# Substitutions in a helical minibinder against Spx

The starting design was an 82-residue helical minibinder, modelled against the transcriptional regulator Spx from Lactococcus.

Target sequence: MIKVYCKKGCGSTKRALDWFRKYQIEIKTFRINHISDDDLVEILSMSTKGFASIVKSSSRISSKNKQKLINLKDMNFNEGIKYLIENPNLLQTPIILGEKKSLVGFNPDDIRQFLPKKYRRKIIQNTKT

Starting binder sequence: EEEEVFREAREEVRRYRVEGGPLEELKRRIVEALERGDEEELRRVAEEIWDVASNVQQAAVLYHAIRLVLRELERLRRRRRR

Co-folded model of the target and the binder:
Amino acid sequence: MIKVYCKKGCGSTKRALDWFRKYQIEIKTFRINHISDDDLVEILSMSTKGFASIVKSSSRISSKNKQKLINLKDMNFNEGIKYLIENPNLLQTPIILGEKKSLVGFNPDDIRQFLPKKYRRKIIQNTKT
Amino acid sequence: EEEEVFREAREEVRRYRVEGGPLEELKRRIVEALERGDEEELRRVAEEIWDVASNVQQAAVLYHAIRLVLRELERLRRRRRR
């Protein structure tokens, strides 16, 4: 089962959703503000740079929220997770999570890790707010 | 079933390299707890990992491994209760 955490108006989210639709891959979508701490921990476990791997770059975030990114740098594991749950706008979207696979943001090469063998499915929308 | 969950997790955690004395000791405790099926020790180690400030990514790997085991055991036990 592939989960996609989405944000309205995010170009990378749109490109990822279009990609899954094009290849007819079954996904479940959720709003980014509904991301769980278990999913954040799982994504972090597959990351290379800790929190920096899953947040927006400073160039793509408002000046008001830049201080929040700076604050995050000094937080330990538990503090940072709680902080990101409370400040989901800091997270890079989309966040894509499958079985032992993840992708943060859209990358046309890396998203191919989610291709099933010889397998096509209609994209399934199941998230409501 | 439960024995296979512990064994697979043990092998995965053993192969994961960590840097730093605190995380190395915590990893060793996880491996030993998985070998014994000691769920209470796994929970104790997970609590201790929360304070590891210097390597968030490695802490996440070890913590997630524990959480995955405990969730899988609960899933198996719920199936039996039906």
């Amino acid at each position: 089962m592939i989960k996609v955490y989405c944000k309205k108006g995010c170009g990378s989210t749109k490109r990822a959703l279009d990609w899954f639709r094009k290849y007819q891959i079954e996904i479940k979508t959720f709003r980014i503000n509904h991301i769980s701490d278990d999913d954040l921990v799982e994504i972090l476990s597959m990351s290379t740079k800790g929190f920096a791997s899953i947040v927006k770059s400073s160039s793509r975030i408002s000046s008001k929220n830049k201080q929040k990114l700076i604050n995050l740098k000094d937080m330990n594991f538990n503090e940072g997770i709680k902080y990101l749950i409370e400040n989901p706008n800091l997270l890079q979207t989309p966040i894509i999570l499958g079985e032992k696979k993840s992708l943060v943001g859209f990358n046309p090469d890396d998203i191919r890790q989610f291709l099933p063998k010889k397998y096509r499915r209609k994209i399934i929308q199941n998230t409501k707010t | 079933e439960e024995e296979e969950v512990f064994r697979e997790a043990r092998e995965e955690v053993r192969r994961y390299r960590v840097e730093g004395g605190p995380l190395e000791e915590l990893k060793r405790r996880i491996v030993e707890a998985l070998e014994r099926g000691d769920e209470e020790e796994l929970r104790r180690v997970a609590e201790e990992i929360w304070d590891v400030a210097s390597n968030v990514q490695q802490a996440a790997v070890l913590y997630h491994a524990i959480r995955l085991v405990l969730r899988e055991l609960e899933r198996l036990r719920r199936r039996r209760r039906r």

The binder lay against Spx mainly through helix 4. Its V56, A59, A60 and Y63 covered a hydrophobic patch formed by target V41, L44, F51 and F77, while I49 and W50 reached the same F77 from helix 3. Binder Q57 and V61 met target S45, and binder H64 rested against target E42. Salt bridges linked binder R67 and R71 to target D38, and binder E12 to target K100.

All structures and outcomes here are a model's in silico predictions, not measurements. Each mutant was made from and compared with the template, meaning the best design up to that point. Substitutions always refer to the binder.

## A60N

With A60N, predicted affinity decreased sharply. The alanine on helix 4 had nestled against target L44, S45 and F77, and the mutant could not be placed reliably on Spx. Asparagine probably brought too much bulk and polarity into a tight, largely nonpolar space.

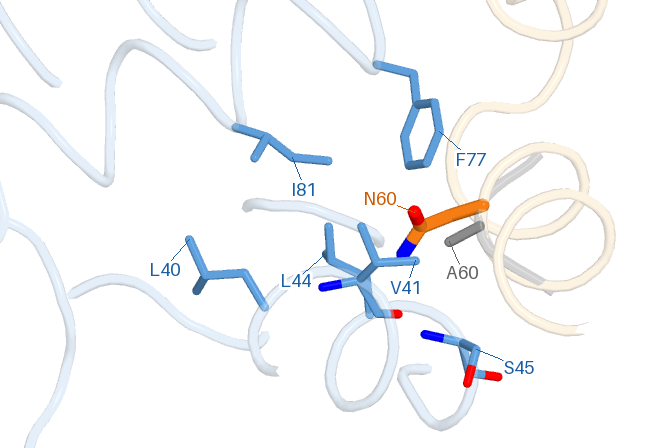
A60N laid onto the template's pose, with the old side chain in gray, the new one in orange and target residues, including L44, S45 and F77, in blue. In every panel, a dashed line is a polar contact in that particular model; the text goes by what most predictions agree on, which may be fewer bonds.

## E12D and R71A

The mutant pairing E12D with R71A ranked far worse and had no dependable binding mode. Both positions had formed salt bridges, to target K100 and D38 respectively. Aspartate keeps the charge with less reach, whereas alanine removes it, and either could have been responsible.

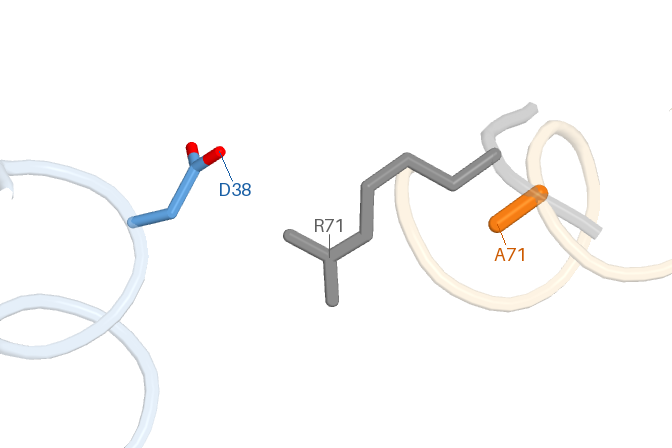
R71A beside target D38.

## V56D and Q57P

V56D with Q57P had a strongly negative predicted effect, leaving the binder's placement uncertain. V56 had touched target F51 and F77, and Q57 had hydrogen-bonded to the backbone of target S45. Burying a charge beside aromatic rings is costly and proline cannot donate a hydrogen bond, so both were plausible causes.

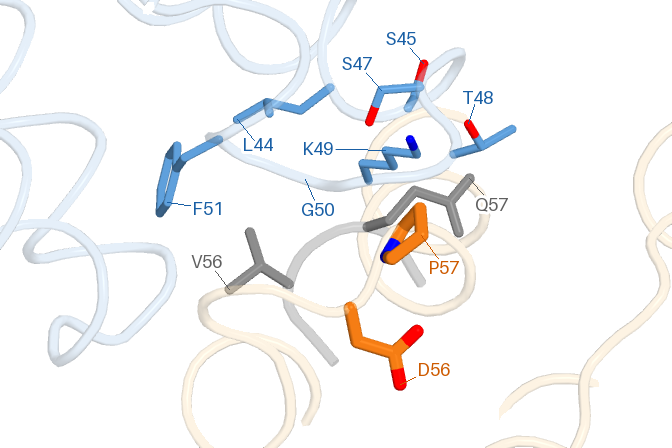
V56D and Q57P near target L44, S45, G50 and F51.

## E12Q and V56A

Computed binding went down with E12Q and V56A. Neutral Q12 lost the salt bridge to target K100, while the smaller A56 still reached target F51 and F77. Binder Q57 also exchanged its hydrogen bond to target S45 for contact with G50. The costs of the two substitutions could not be separated.

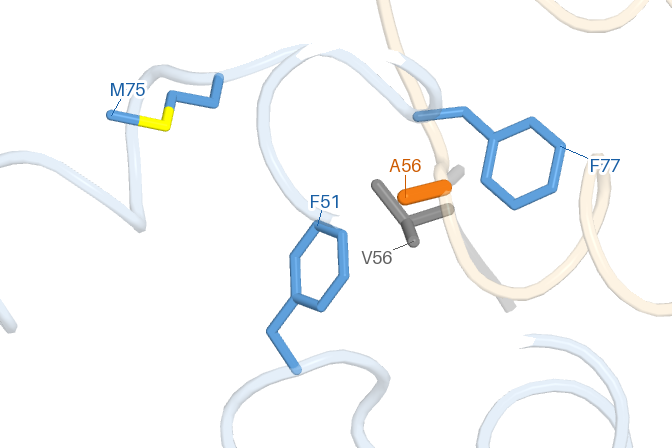
V56A with target F51, M75 and F77.

## V61T

V61T ranked worse. Threonine, similar in shape to valine, kept the contact with target S45 and added a hydrogen bond to its backbone. These contacts did not explain the decline, though stripping water from a hydroxyl can cost more than a new bond repays.

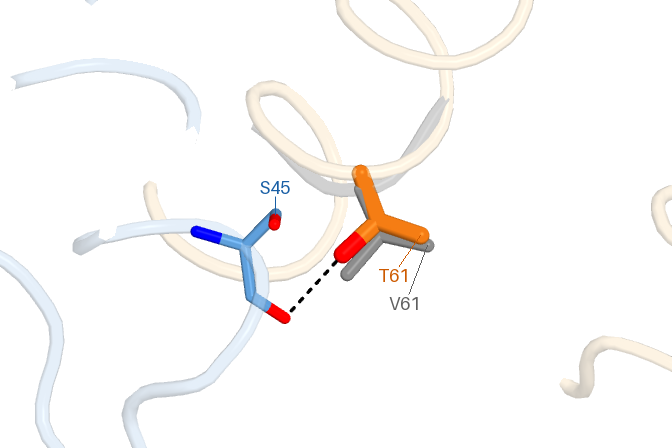
V61T next to target S45.

## A60L and R67F

Predicted affinity decreased greatly with A60L and R67F, and no convincing complex emerged. Leucine may have crowded target L44, S45 and F77, where alanine had fitted, while phenylalanine could not replace the salt bridge from R67 to target D38.

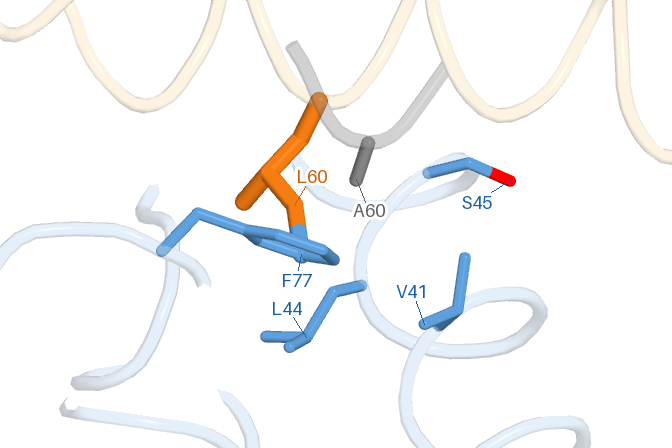
A60L among target V41, L44, S45 and F77.

## A60S

A60S sent computed binding far down, with no reliable fit to Spx. Serine adds only a hydroxyl to alanine, which suggested that the site beside target L44 and F77 tolerated little extra size or polarity.

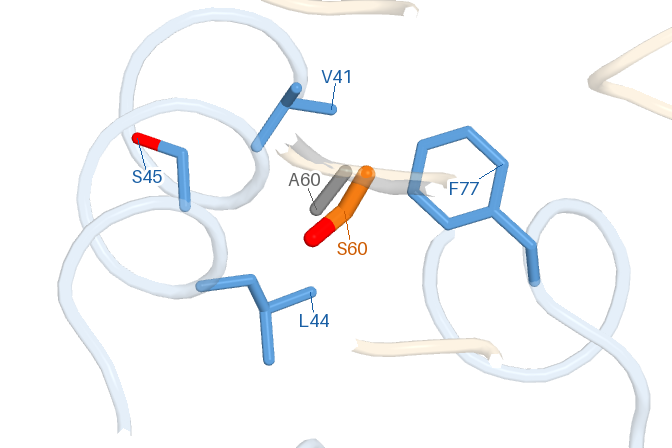
A60S overlaid on the template's pose, with target V41, L44, S45 and F77.

## Q57P and H64A

The combination of Q57P and H64A ranked much worse, and its position on the target was unresolved. Proline removed the amide that had bonded to target S45 and may have disturbed helix 4. Alanine removed the ring that had lain against target E42. Neither effect was isolated.

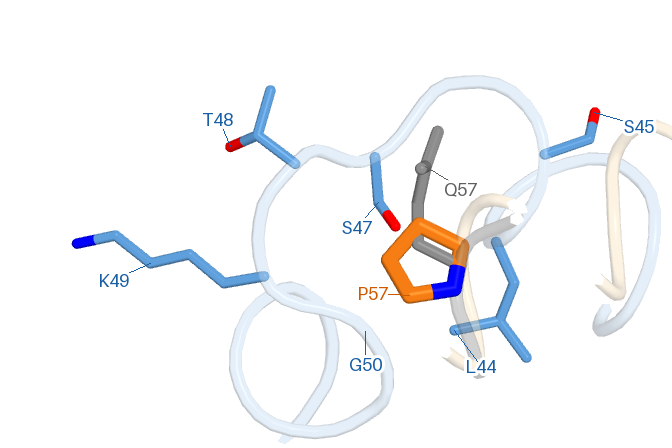
Q57P beside target S45 and the loop from S47 to G50.

## V56S

The predicted effect of V56S was strongly negative, and the mutant found no clear seat on Spx. Valine had offered a branched hydrocarbon surface to target F51 and F77. A small polar serine probably covered those rings poorly.

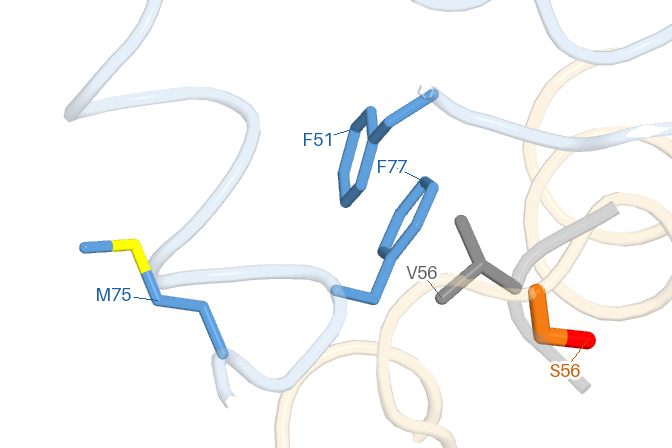
V56S facing target F51, M75 and F77.

## R71Y

With R71Y, computed binding went down steeply and the modelled complex became unreliable. Tyrosine cannot reproduce arginine's salt bridge to target D38. That charge pair seemed to matter even with binder R67 still present, although the ring itself may also have fitted badly.

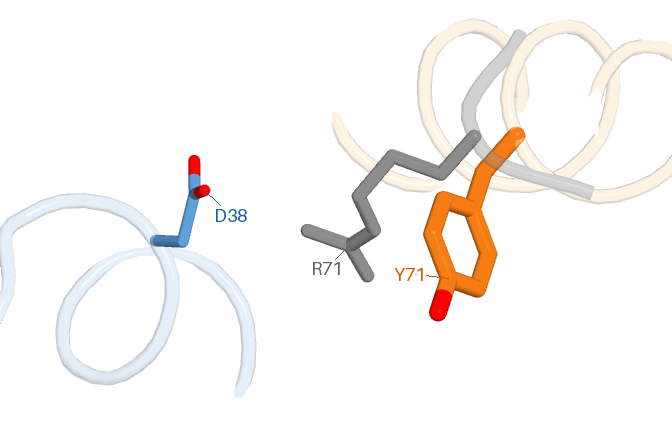
R71Y near target D38.

## D51E and Y63E

D51E together with Y63E ranked far worse, giving no trustworthy arrangement. D51 had only grazed target N76, whereas Y63 had covered target V41 and F77. Putting a charge against that nonpolar surface looked the likelier cause, but it was not tested alone.

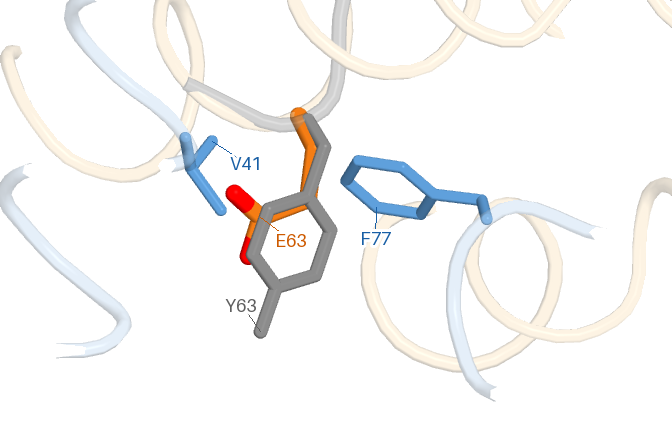
Y63E with target V41 and F77.

## I49V and Q57H

Predicted affinity increased with I49V and Q57H, and this mutant became the template. The shorter V49 kept only marginal contact with target F77. Where Q57 had bonded to the backbone of target S45, H57 bonded to the backbones of target L44 and S47 and lay along S45, M46, S47 and T48. Binder V56 also gained contact with target G50.

Histidine combines hydrogen-bonding nitrogens with a flat ring, which plausibly suited the exposed backbone where the target's helix gave way to a loop. This pair alone could not show which substitution helped.

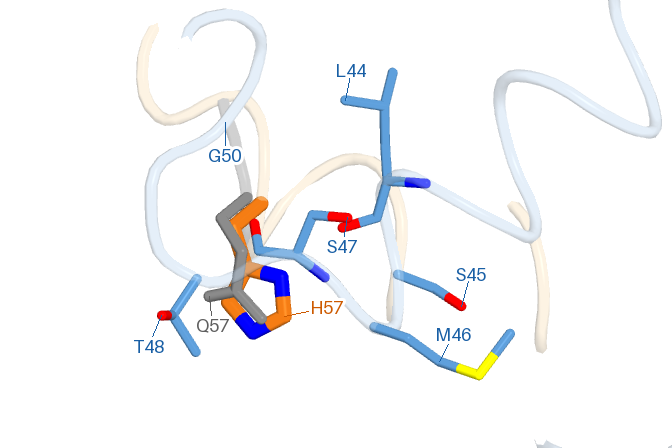
Q57H alongside target L44, S45, M46, S47 and T48.

## A60V

On the new template, A60V had a large negative predicted effect, and the binder could no longer be positioned with confidence. Because valine is nonpolar, this pointed to a lack of room between the helix and target L44, S45 and F77.

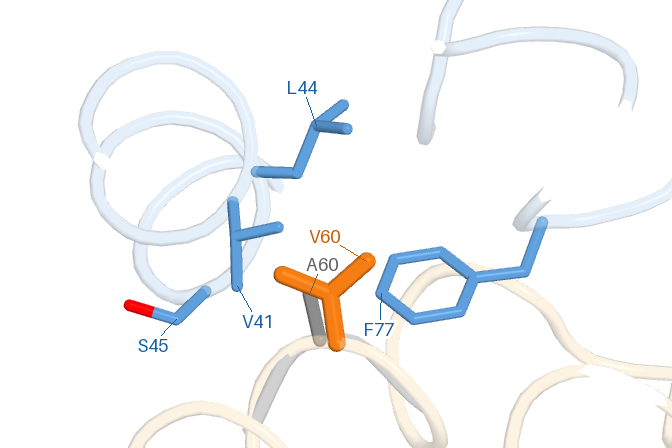
A60V superimposed on the template's pose, near target V41, L44, S45 and F77.

## H57N

H57N ranked far worse. Asparagine hydrogen-bonded to target S47 and G50 but lost histidine's contacts with target L44, S45 and M46, and binder V56 also lost L44. New backbone bonds from binder W50 and V52 to target N78 and F77 did not compensate. The ring's broad contact may have mattered more than additional hydrogen bonds.

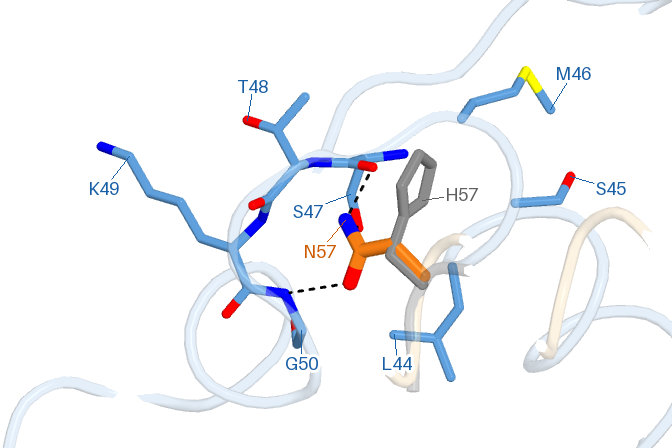
H57N beside the target stretch from L44 to G50.

## A60K

Computed binding went far down with A60K, leaving no credible placement. A long, charged lysine was probably hard to accommodate where alanine's methyl group had met target L44, S45 and F77.

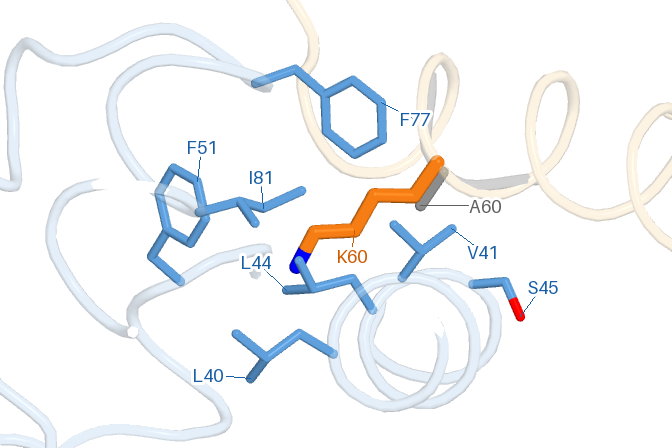
A60K laid onto the template's pose, amid target residues including V41, L44, S45 and F77.

## H57Q and A65L

Predicted affinity decreased sharply with H57Q and A65L. Glutamine replaced histidine's spread of contacts with a hydrogen bond to the backbone of target S45, and position 65 made no lasting target contact before or after. Binder W50 and V52 gained contacts, but V56 lost target G50 and R67 lost its salt bridge to target D38, suggesting that the binder had shifted.

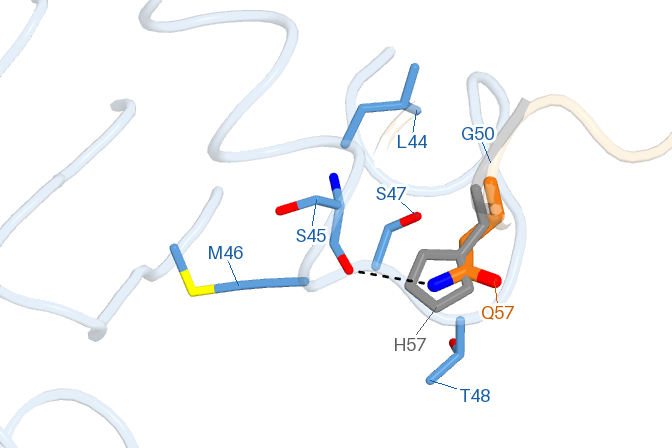
H57Q near target S45, S47 and G50.

## H57Q

H57Q alone ranked worse. Glutamine touched target S47 and bonded to its backbone but lacked histidine's wider contacts, and binder V56 again lost target G50. Since V49 was retained, this isolated a predicted benefit of histidine. The milder decline also implied that A65L had added harm in the previous mutant, perhaps by altering the binder's own packing.

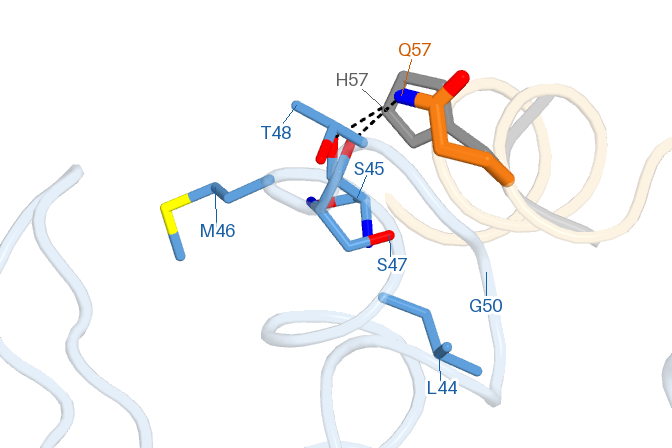
H57Q with target L44, S45, M46, S47 and T48.

## A59G

Computed binding went up with A59G, which was carried into the template. Alanine had pressed against target F77, whereas glycine only brushed it. Binder A53 now reached F77 and W50 gained target K82, while binder A60 lost F77 and H57 lost target M46. Glycine usually destabilizes a helix, but removing the methyl group may have let the binder settle more comfortably around the target's ring.

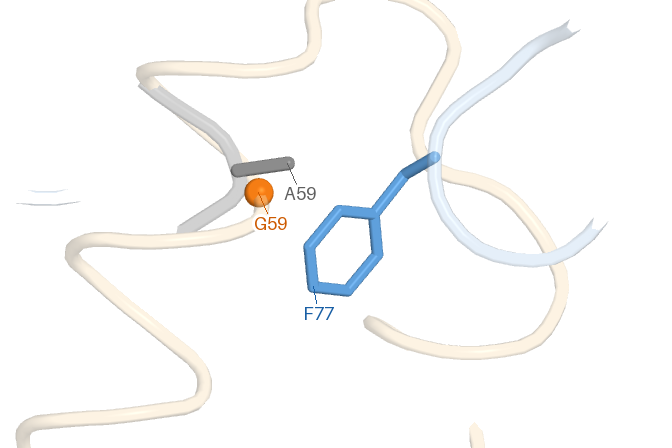
A59G next to target F77.

## V56P

V56P left predicted affinity essentially unchanged, so the template kept valine. Proline retained contact with target L44 and F51 but lost G50 and F77, while binder H64 gained target S45. Its compact nonpolar ring probably served much as valine had.

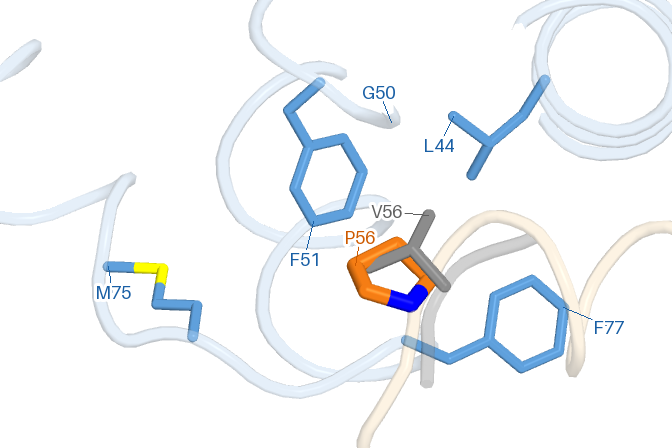
V56P among target L44, G50, F51 and F77.

## The design with I49V, Q57H and A59G

The best design overall carried I49V, Q57H and A59G. It ranked far better than the starting design, and its interface was predicted with confidence. In this final model, binder H57 lay against target S45, S47 and T48 and bonded to the backbone of S45, so its exact hydrogen-bond partners were less certain than its location.

Final binder sequence: EEEEVFREAREEVRRYRVEGGPLEELKRRIVEALERGDEEELRRVAEEVWDVASNVHQGAVLYHAIRLVLRELERLRRRRRR

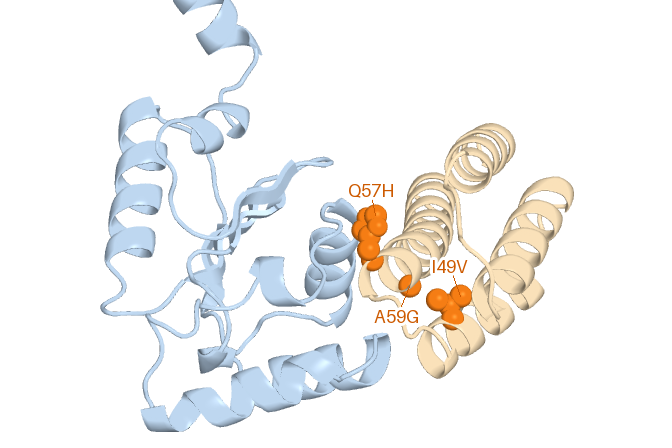
The whole final complex, with Spx in pale blue, the binder in pale orange and the side chains that differ from the start as orange spheres.

## What Spx wants from a binder

The predictions favored a helix fitted closely against target V41, L44, S45, F51 and F77, with binder W50 and Y63 providing aromatic cover. They preferred alanine at binder position 60, glycine over alanine at 59, and a compact nonpolar residue such as valine or proline at 56. Histidine at 57 suited the target's loop better than either amide, and valine at 61 was preferred to threonine. The best design also kept salt bridges from R67 and R71 to target D38 and from E12 to target K100, though only R71 was tested alone.

The predictions argued against larger or more polar residues at binder position 60, polar residues at 56, and giving up the arginine at 71. Proline at 57, glutamate at 63 and leucine at 65 also looked unfavorable, on the weaker evidence of paired substitutions.